Nanobody mutations at a modeled interface with RuvB

The target is RuvB from Lactobacillaceae, a subunit of the Holliday junction branch migration complex, and the sequence used may cover only one domain. The site is a patch of helices, loops and a short strand, drawn mostly from the C-terminal part of that sequence. All structures here are models, so every effect on binding is a prediction and not a measurement.

Target sequence: MPPFTLIGATTRAGMLSQPLRDRFGIVEHMAYYNTDELATIILRSADVFGTSISEQGAYELARRSRGTPRIANRLLKRVRDFAIVNGASEITDETVDYALKLLKVDKMGLDQIDHKILHTMIDFYNGGPVGVNTIAANIGEEVETIESMYEPYLLQIGFIQRTPRGRQVAPLAYEHLHIPYPNKE

Starting nanobody, 121 residues: QVQLVESGGGLVQAGGSLRLSCAASGFTVSEAPNWWYRQAPGKEREWVAAIQKIPDEPWYADSVKGRFTISRDNAKNTVYLQMNSLKPEDTAVYYCNVQLIDSSGNTLSYWGQGTQVTVSA

The predicted pose of the binder on its target:
Amino acid sequence: MPPFTLIGATTRAGMLSQPLRDRFGIVEHMAYYNTDELATIILRSADVFGTSISEQGAYELARRSRGTPRIANRLLKRVRDFAIVNGASEITDETVDYALKLLKVDKMGLDQIDHKILHTMIDFYNGGPVGVNTIAANIGEEVETIESMYEPYLLQIGFIQRTPRGRQVAPLAYEHLHIPYPNKE
Amino acid sequence: QVQLVESGGGLVQAGGSLRLSCAASGFTVSEAPNWWYRQAPGKEREWVAAIQKIPDEPWYADSVKGRFTISRDNAKNTVYLQMNSLKPEDTAVYYCNVQLIDSSGNTLSYWGQGTQVTVSA
């Protein structure tokens, strides 16, 4: 099992009091990092890994890392492995773009499950409101996976909204997917 | 408590410019996505622009791309909408909006009172 179950718990850690964080043994920062902070982390990690990455490469990777240092470091390692296999001496923004395209990670860091969530909501539920159980059933995922691994980032970037009646897709997600937002009658 | 107060609207000739301001209190503008919407008489409210928390990049509806610029000033806790090359079609009440996430993970939406923009032919 990937460690994403713990990551899902950590994405909500910003709402925990300090004593609760200590009880759960949480040692990593659980808030999302902005692009500049994450690029700094990537540059430091690349130096530790002995990997050459340009400033533009680190920034591009940061944009696609969902504000999360653990994801950024994992993607850096995968992009490094790609660069080695292809004989590149430095990871550039072009290297990152090509490698992440092959890994099916889009320009906002969304993977295929993120896309299934959004398209299911848009195509079959008019962008919501729709319950998470219904979304899970339609895309063949567990509710816990959606709520712990995918939903927190989509909420944070303003692609979805969580209401008492369910989840709904916000205008930014439509713009990202190049789908006209249904503002008009 | 969360409050948003828009200002900077007015009457302007087509081709002119206006800068809208959204002064925020009760939260920090850099810690949440910030949105601009508009509503023309007899029409539904429509999205215009947004600036995200992560990545902190701007987004625009197709109808305003290249003409409008959203930005924020963290020191003044204020979000701006610079509107250039205004058209009569831009005539509307402009609203700023913030989407905050409460401790239960629910989205709470807060709206300003709006500011009128009128673009004469």

Residues are numbered sequentially along each chain, without an antibody numbering scheme. In the starting model, the binder's Trp35, Trp47, Ala50 and Trp59 gather around target Leu172, and framework Lys65 forms a salt bridge with target Glu175. CDR2 reaches toward target Tyr32 and Met108, while CDR3 runs alongside target Gln161 and Arg162. All mutations are in the binder. Each mutant is made from, and compared with, the best design so far, called the incumbent.

The first mutant combines P55R in CDR2 with S104T in CDR3, and it scores below the incumbent. Pro55 rests against target Met108, and Ser104 has a backbone hydrogen bond to target Arg162. The mutant cannot be placed reliably, so its contacts are unknown. Arginine might be repelled by the nearby target Arg63, and the branching of threonine might strain CDR3, but the two effects cannot be separated.

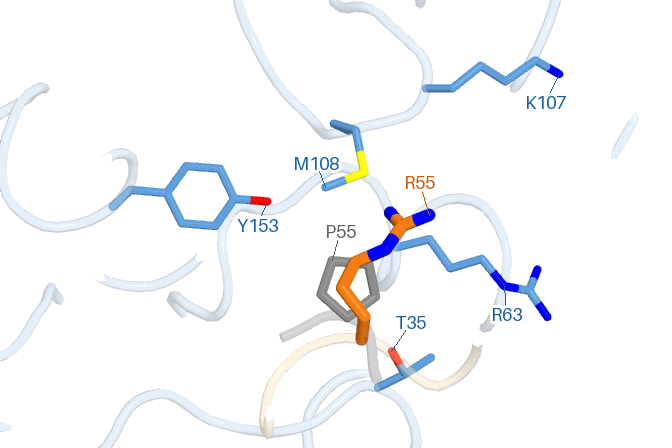
P55R near target Arg63 and Met108, with the old side chain gray, the new one orange and target residues blue, as in all the close-ups. The close-ups each come from a single predicted structure, whose polar contacts are dashed; the text counts only contacts that most of the models share.

With I54L in CDR2, predicted binding is essentially unchanged. Ile54 nestles among target Tyr32, Tyr153, Gln156 and Ile157, whereas leucine keeps only the contact with Tyr32. A hydrophobic side chain of the same size apparently serves about as well despite the lost contacts. The incumbent stays.

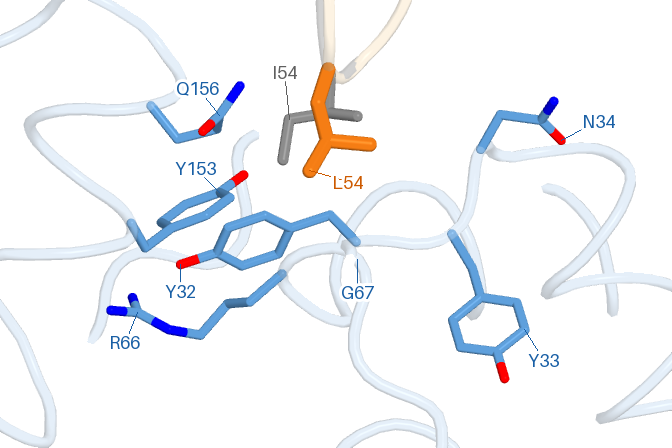
I54L with target Tyr32, Tyr153 and Gln156.

Computed binding goes down with D56W, also in CDR2. Asp56 only grazes target Thr35, and the tryptophan mutant has no dependable placement. So slight a contact does not explain the loss, though a large hydrophobic ring may suit this loop position poorly.

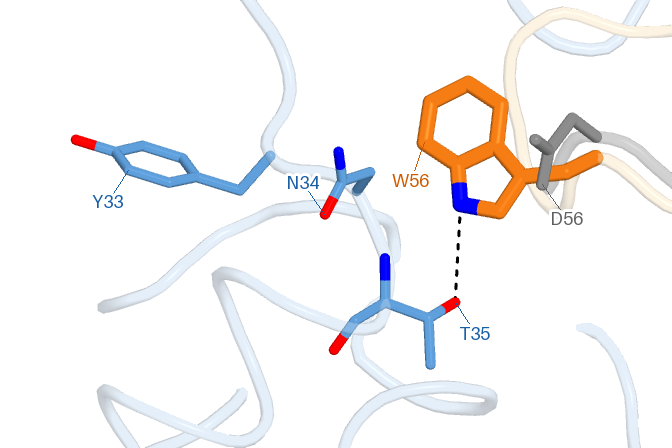
D56W beside target Tyr33, Asn34 and Thr35.

I54A scores below the incumbent. The model no longer settles on a binding arrangement, and a methyl group is probably too short to reach the target surface that isoleucine covers around Tyr32 and Tyr153. Together with the leucine result, this suggests that position 54 needs hydrophobic bulk more than one exact shape.

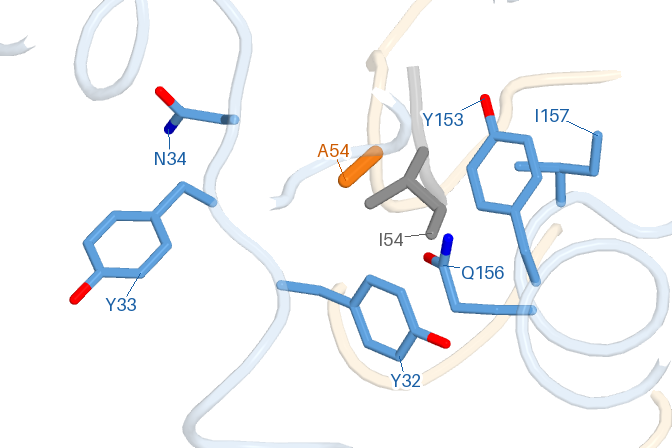
I54A with target Tyr32, Tyr153, Gln156 and Ile157.

E31D in CDR1 leaves predicted binding about where it was. Glutamate and aspartate both make only glancing contact with target Gln156, so shortening the side chain while keeping its charge changes little. The mutation is not kept.

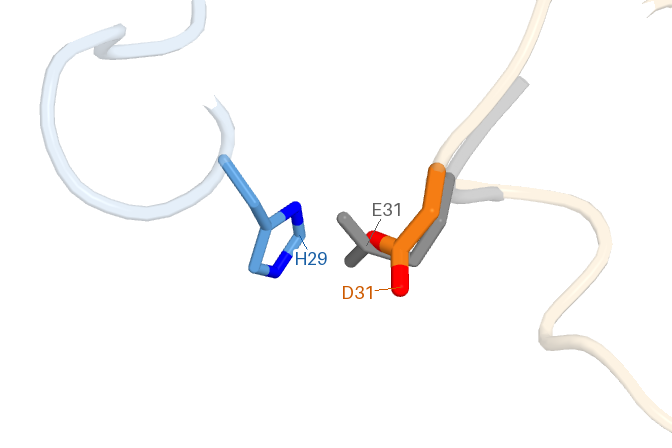
E31D with target His29.

For E57R in CDR2, predicted binding is reduced. Glu57 forms a salt bridge with target Arg63 and a hydrogen bond with target Tyr59. The mutant's position on the target is uncertain, but reversing the charge would replace an attraction to Arg63 with a repulsion, which plausibly accounts for the result.

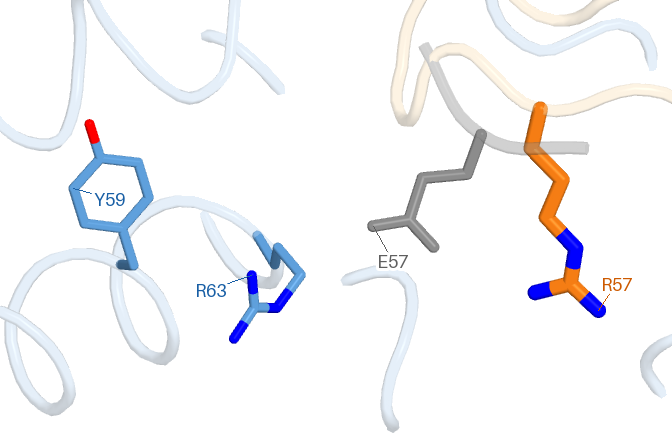
E57R with target Tyr59 and Arg63.

The mutant carrying D56R in CDR2 and G105A in CDR3 scores below the incumbent. Asp56 brushes target Thr35, and Gly105 brushes target Leu155 and Arg162. No trustworthy complex emerges, and neither mutation can be singled out. Both replacements of Asp56 so far accompany a loss, although only the tryptophan is tested alone.

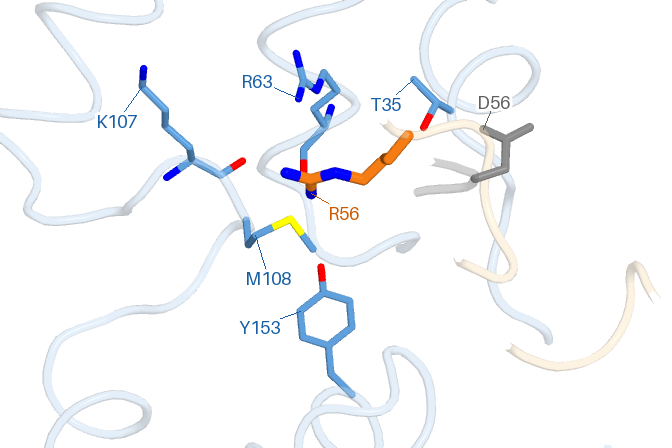
D56R near target Thr35, Arg63 and Met108, with the mutant laid onto the earlier design's pose.

T107R in CDR3 sends computed binding down. Thr107 lies against target Gln161 and hydrogen-bonds to the backbone of target Arg162 through both its own backbone and its side chain. The mutant's contacts cannot be read with confidence. Arginine lacks the short hydroxyl-bearing side chain that likely secures this pairing, and it would bring a positive charge close to Arg162.

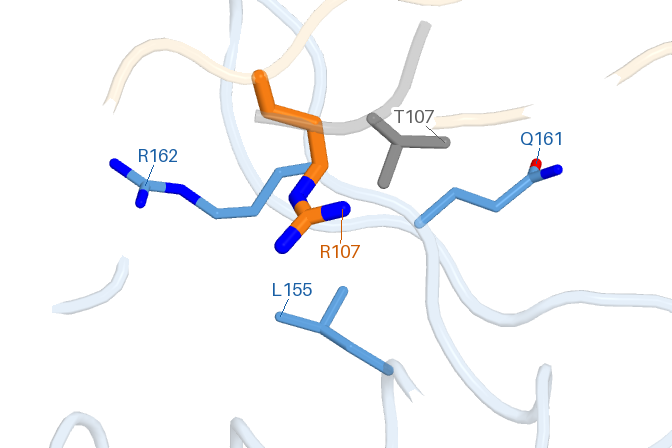
T107R with target Leu155, Gln161 and Arg162.

When I54L is combined with P55F, predicted binding is improved. Leu54 contacts target Tyr32 and Tyr153 and forms a backbone-to-backbone hydrogen bond with target Thr35. Phe55 keeps proline's contact with target Met108 and extends to target Arg63, and an aromatic ring is a good partner for both methionine and arginine. Nearby, binder Gln52 gains contact with target Ile157, and binder Lys53 hydrogen-bonds to target Gln156. Since I54L alone is neutral, the gain points to Phe55, at least with leucine beside it. Both mutations carry forward in the new incumbent.

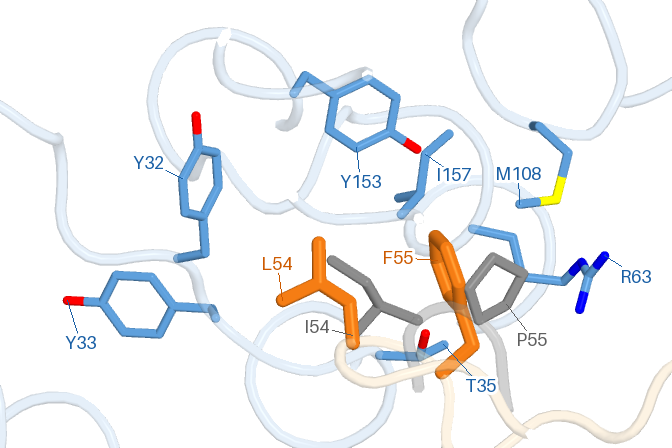
I54L and P55F with target Tyr32, Thr35, Arg63, Met108 and Tyr153.

S103T in CDR3 scores about level with the new incumbent. Ser103 has only a marginal contact with target Val27, and threonine has no lasting contact at all. The position seems to contribute little, and serine stays.

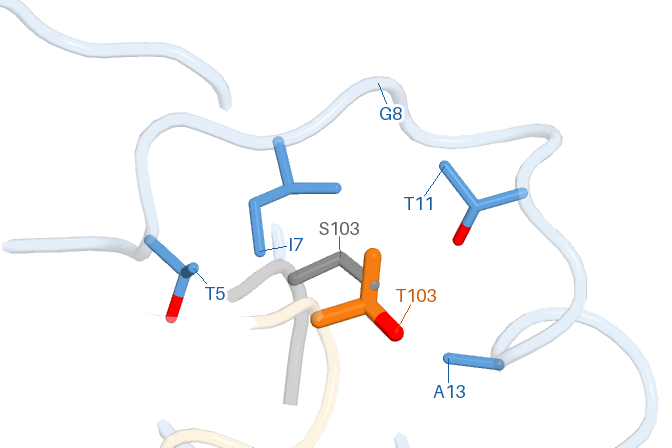
S103T with target Thr5, Ile7, Gly8, Thr11 and Ala13, the old binder being laid onto the new pose.

Computed binding goes down sharply with L54P in CDR2 plus S103R in CDR3. The mutant has no well-defined place on the target. Proline would shrink the side chain that meets target Tyr32 and Tyr153, restrict the loop and remove a backbone NH where Leu54 bonds to target Thr35. That makes it a reasonable suspect, but an arginine at the lightly engaged position 103 may also contribute.

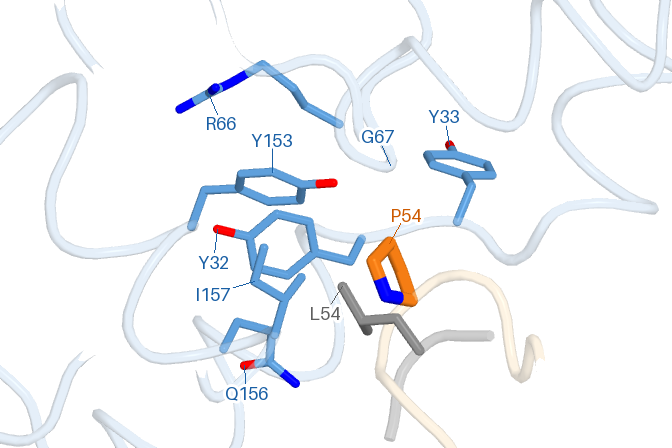
L54P with target Tyr32, Tyr153, Gln156 and Ile157.

Q99L and N106P, both in CDR3, together score far below the incumbent. Gln99 sits against target Gln161 and hydrogen-bonds to it, while Asn106 merely skims target Arg162. The model gives no reliable new contacts. Leucine cannot make the side-chain hydrogen bond, and proline could distort the backbone next to binder Thr107, so either or both may be responsible.

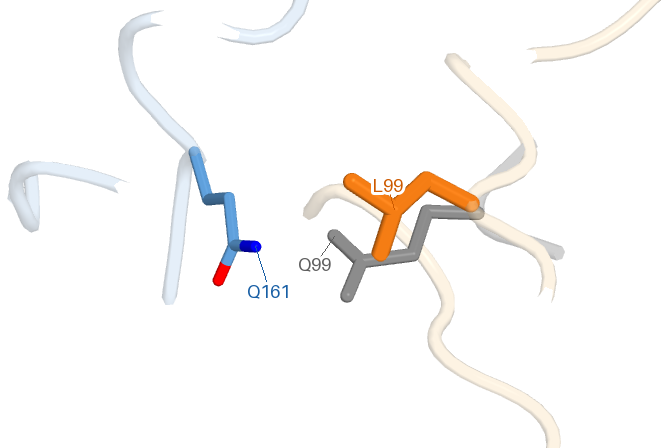
Q99L with target Gln161.

With L54A, predicted binding is greatly reduced. Leucine's contacts with target Tyr32 and Tyr153 give way to an uncertain complex. Alanine can in principle still make the backbone bond to target Thr35, so the missing side-chain bulk is the likelier cause, in agreement with I54A.

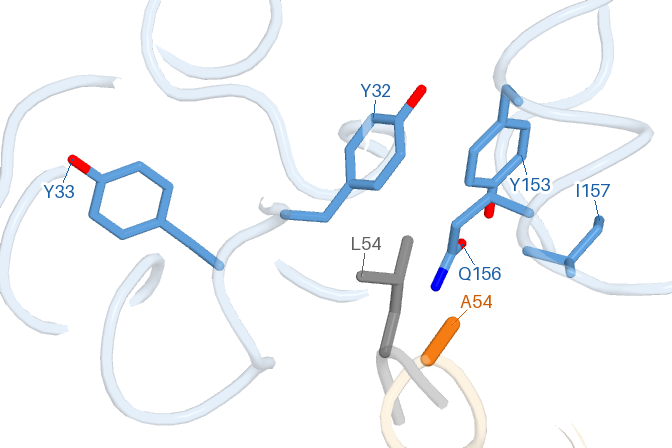
L54A with target Tyr32, Tyr153, Gln156 and Ile157.

T107P scores far below the incumbent. Thr107 here touches target Gln161 and Arg162 and retains its hydrogen bonds to the Arg162 backbone, whereas the mutant cannot be positioned with any certainty. Proline has neither a backbone NH nor a hydroxyl. With arginine also unfavorable, the likely requirement is a compact residue that can bond to the edge of the target's strand.

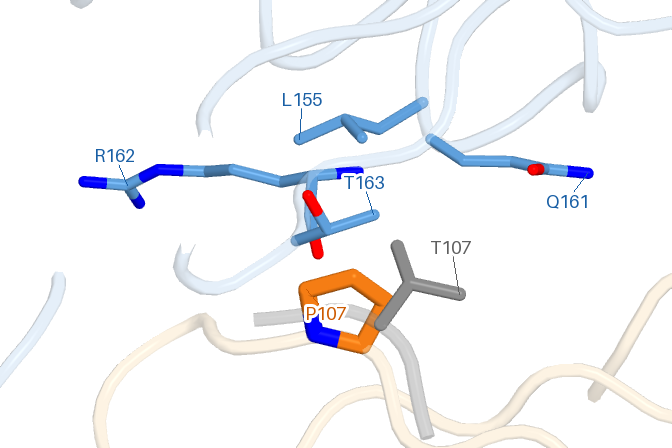
T107P with target Leu155, Gln161, Arg162 and Thr163, the mutant being laid onto the earlier design's pose.

Computed binding goes up with G105Y in CDR3. Glycine scarcely reaches target Arg162, but tyrosine lies against target Met30, Pro152, Leu155 and Arg162. The ring appears to cover a largely hydrophobic patch that glycine leaves open. The result also shows that position 105 need not be glycine, which argues against blaming simple crowding by G105A for the earlier loss. Tyr105 joins Leu54 and Phe55 in the incumbent.

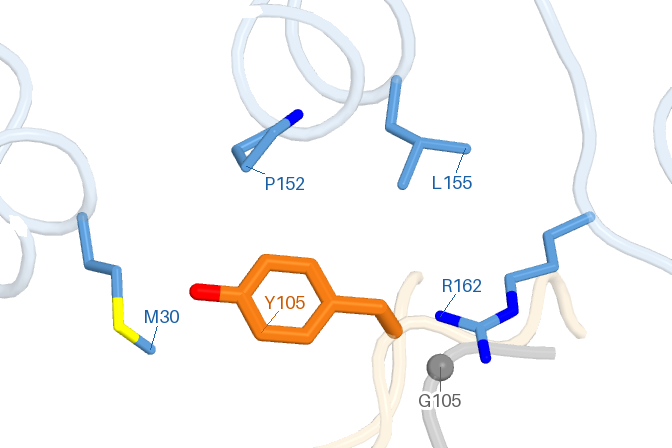
G105Y with target Met30, Pro152, Leu155 and Arg162.

W35D in CDR1 leaves predicted binding roughly unchanged. Trp35 contacts target Gly158, Pro171 and Leu172, and aspartate makes no persistent contact in its place. Elsewhere, binder Ile101 loses contact with target Gln156 and binder Glu44 gains one with target Asn183. Like charges also draw close, binder Glu44 to target Glu185 and binder Asp56 to target Asp36. These shifts do not explain why losing so large a side chain costs so little. The incumbent keeps Trp35.

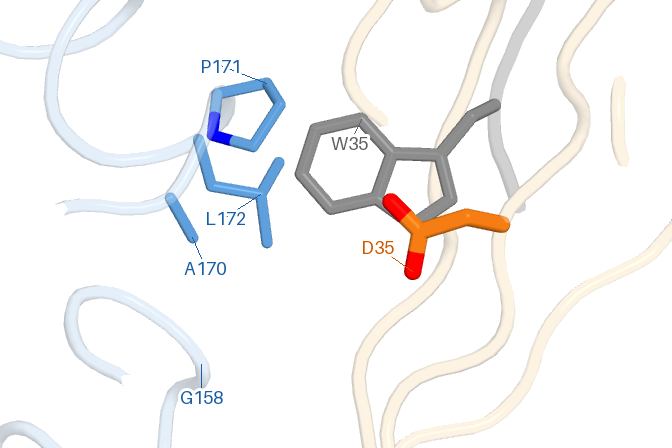
W35D with target Gly158, Ala170, Pro171 and Leu172.

P33N in CDR1 scores far above the incumbent. Pro33 sits at the fringe of target Gln156, Ile157 and Gly158, while asparagine hydrogen-bonds to the backbone of Gln156. Its short amide suits an exposed backbone group, and removing proline may also let the loop settle differently. Binder Leu54 gains contact with target Gln156, Phe55 with target Ile157, and Gln99 hydrogen-bonds to target Gln161. In exchange, binder Trp35 loses target Pro171, Gln52 loses its packing against target Ile157, and Leu54 loses target Tyr153. The large gain may therefore reflect a wider adjustment as well as the new bond. Asn33 is kept.

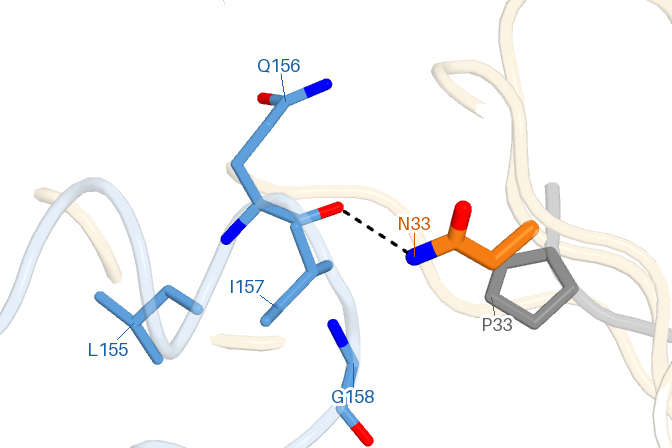
P33N with target Leu155, Gln156, Ile157 and Gly158.

The best design overall carries P33N, I54L, P55F and G105Y. Its predicted binding is far better than that of the starting nanobody, and its interface is modeled with confidence.

Final sequence: QVQLVESGGGLVQAGGSLRLSCAASGFTVSEANNWWYRQAPGKEREWVAAIQKLFDEPWYADSVKGRFTISRDNAKNTVYLQMNSLKPEDTAVYYCNVQLIDSSYNTLSYWGQGTQVTVSA

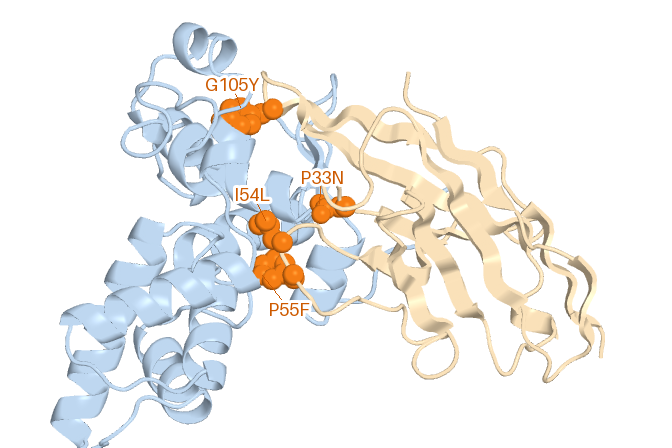
The whole final complex, with the target pale blue, the binder pale orange and the side chains that differ from the start as orange spheres.

Against this target, the predictions favor hydrophobic side chains combined with short polar ones that bond to the target's backbone. Binder position 54 calls for leucine or isoleucine against target Tyr32. Aromatic rings are favored at 55, against target Arg63, Met108 and Ile157, and at 105, against target Pro152, Leu155 and Arg162. Asparagine at 33 and threonine at 107 supply hydrogen bonds to the backbones of target Gln156 and Arg162.

Binder Trp47, Ala50, Gln52 and Trp59 surround target Leu172, and Lys65 pairs with target Glu175, but these positions are untested. Gln99 is worth retaining for its bond to target Gln161, though it is changed only in a double mutant. Positions 31 and 103 tolerate conservative changes, and 35 tolerates even aspartate. The predictions disfavor alanine at 54, tryptophan at 56, arginine in place of Glu57, and arginine or proline at 107. Proline at 54 or 106 and arginine at 55, 56 or 103 also call for caution, although each appears only alongside another mutation.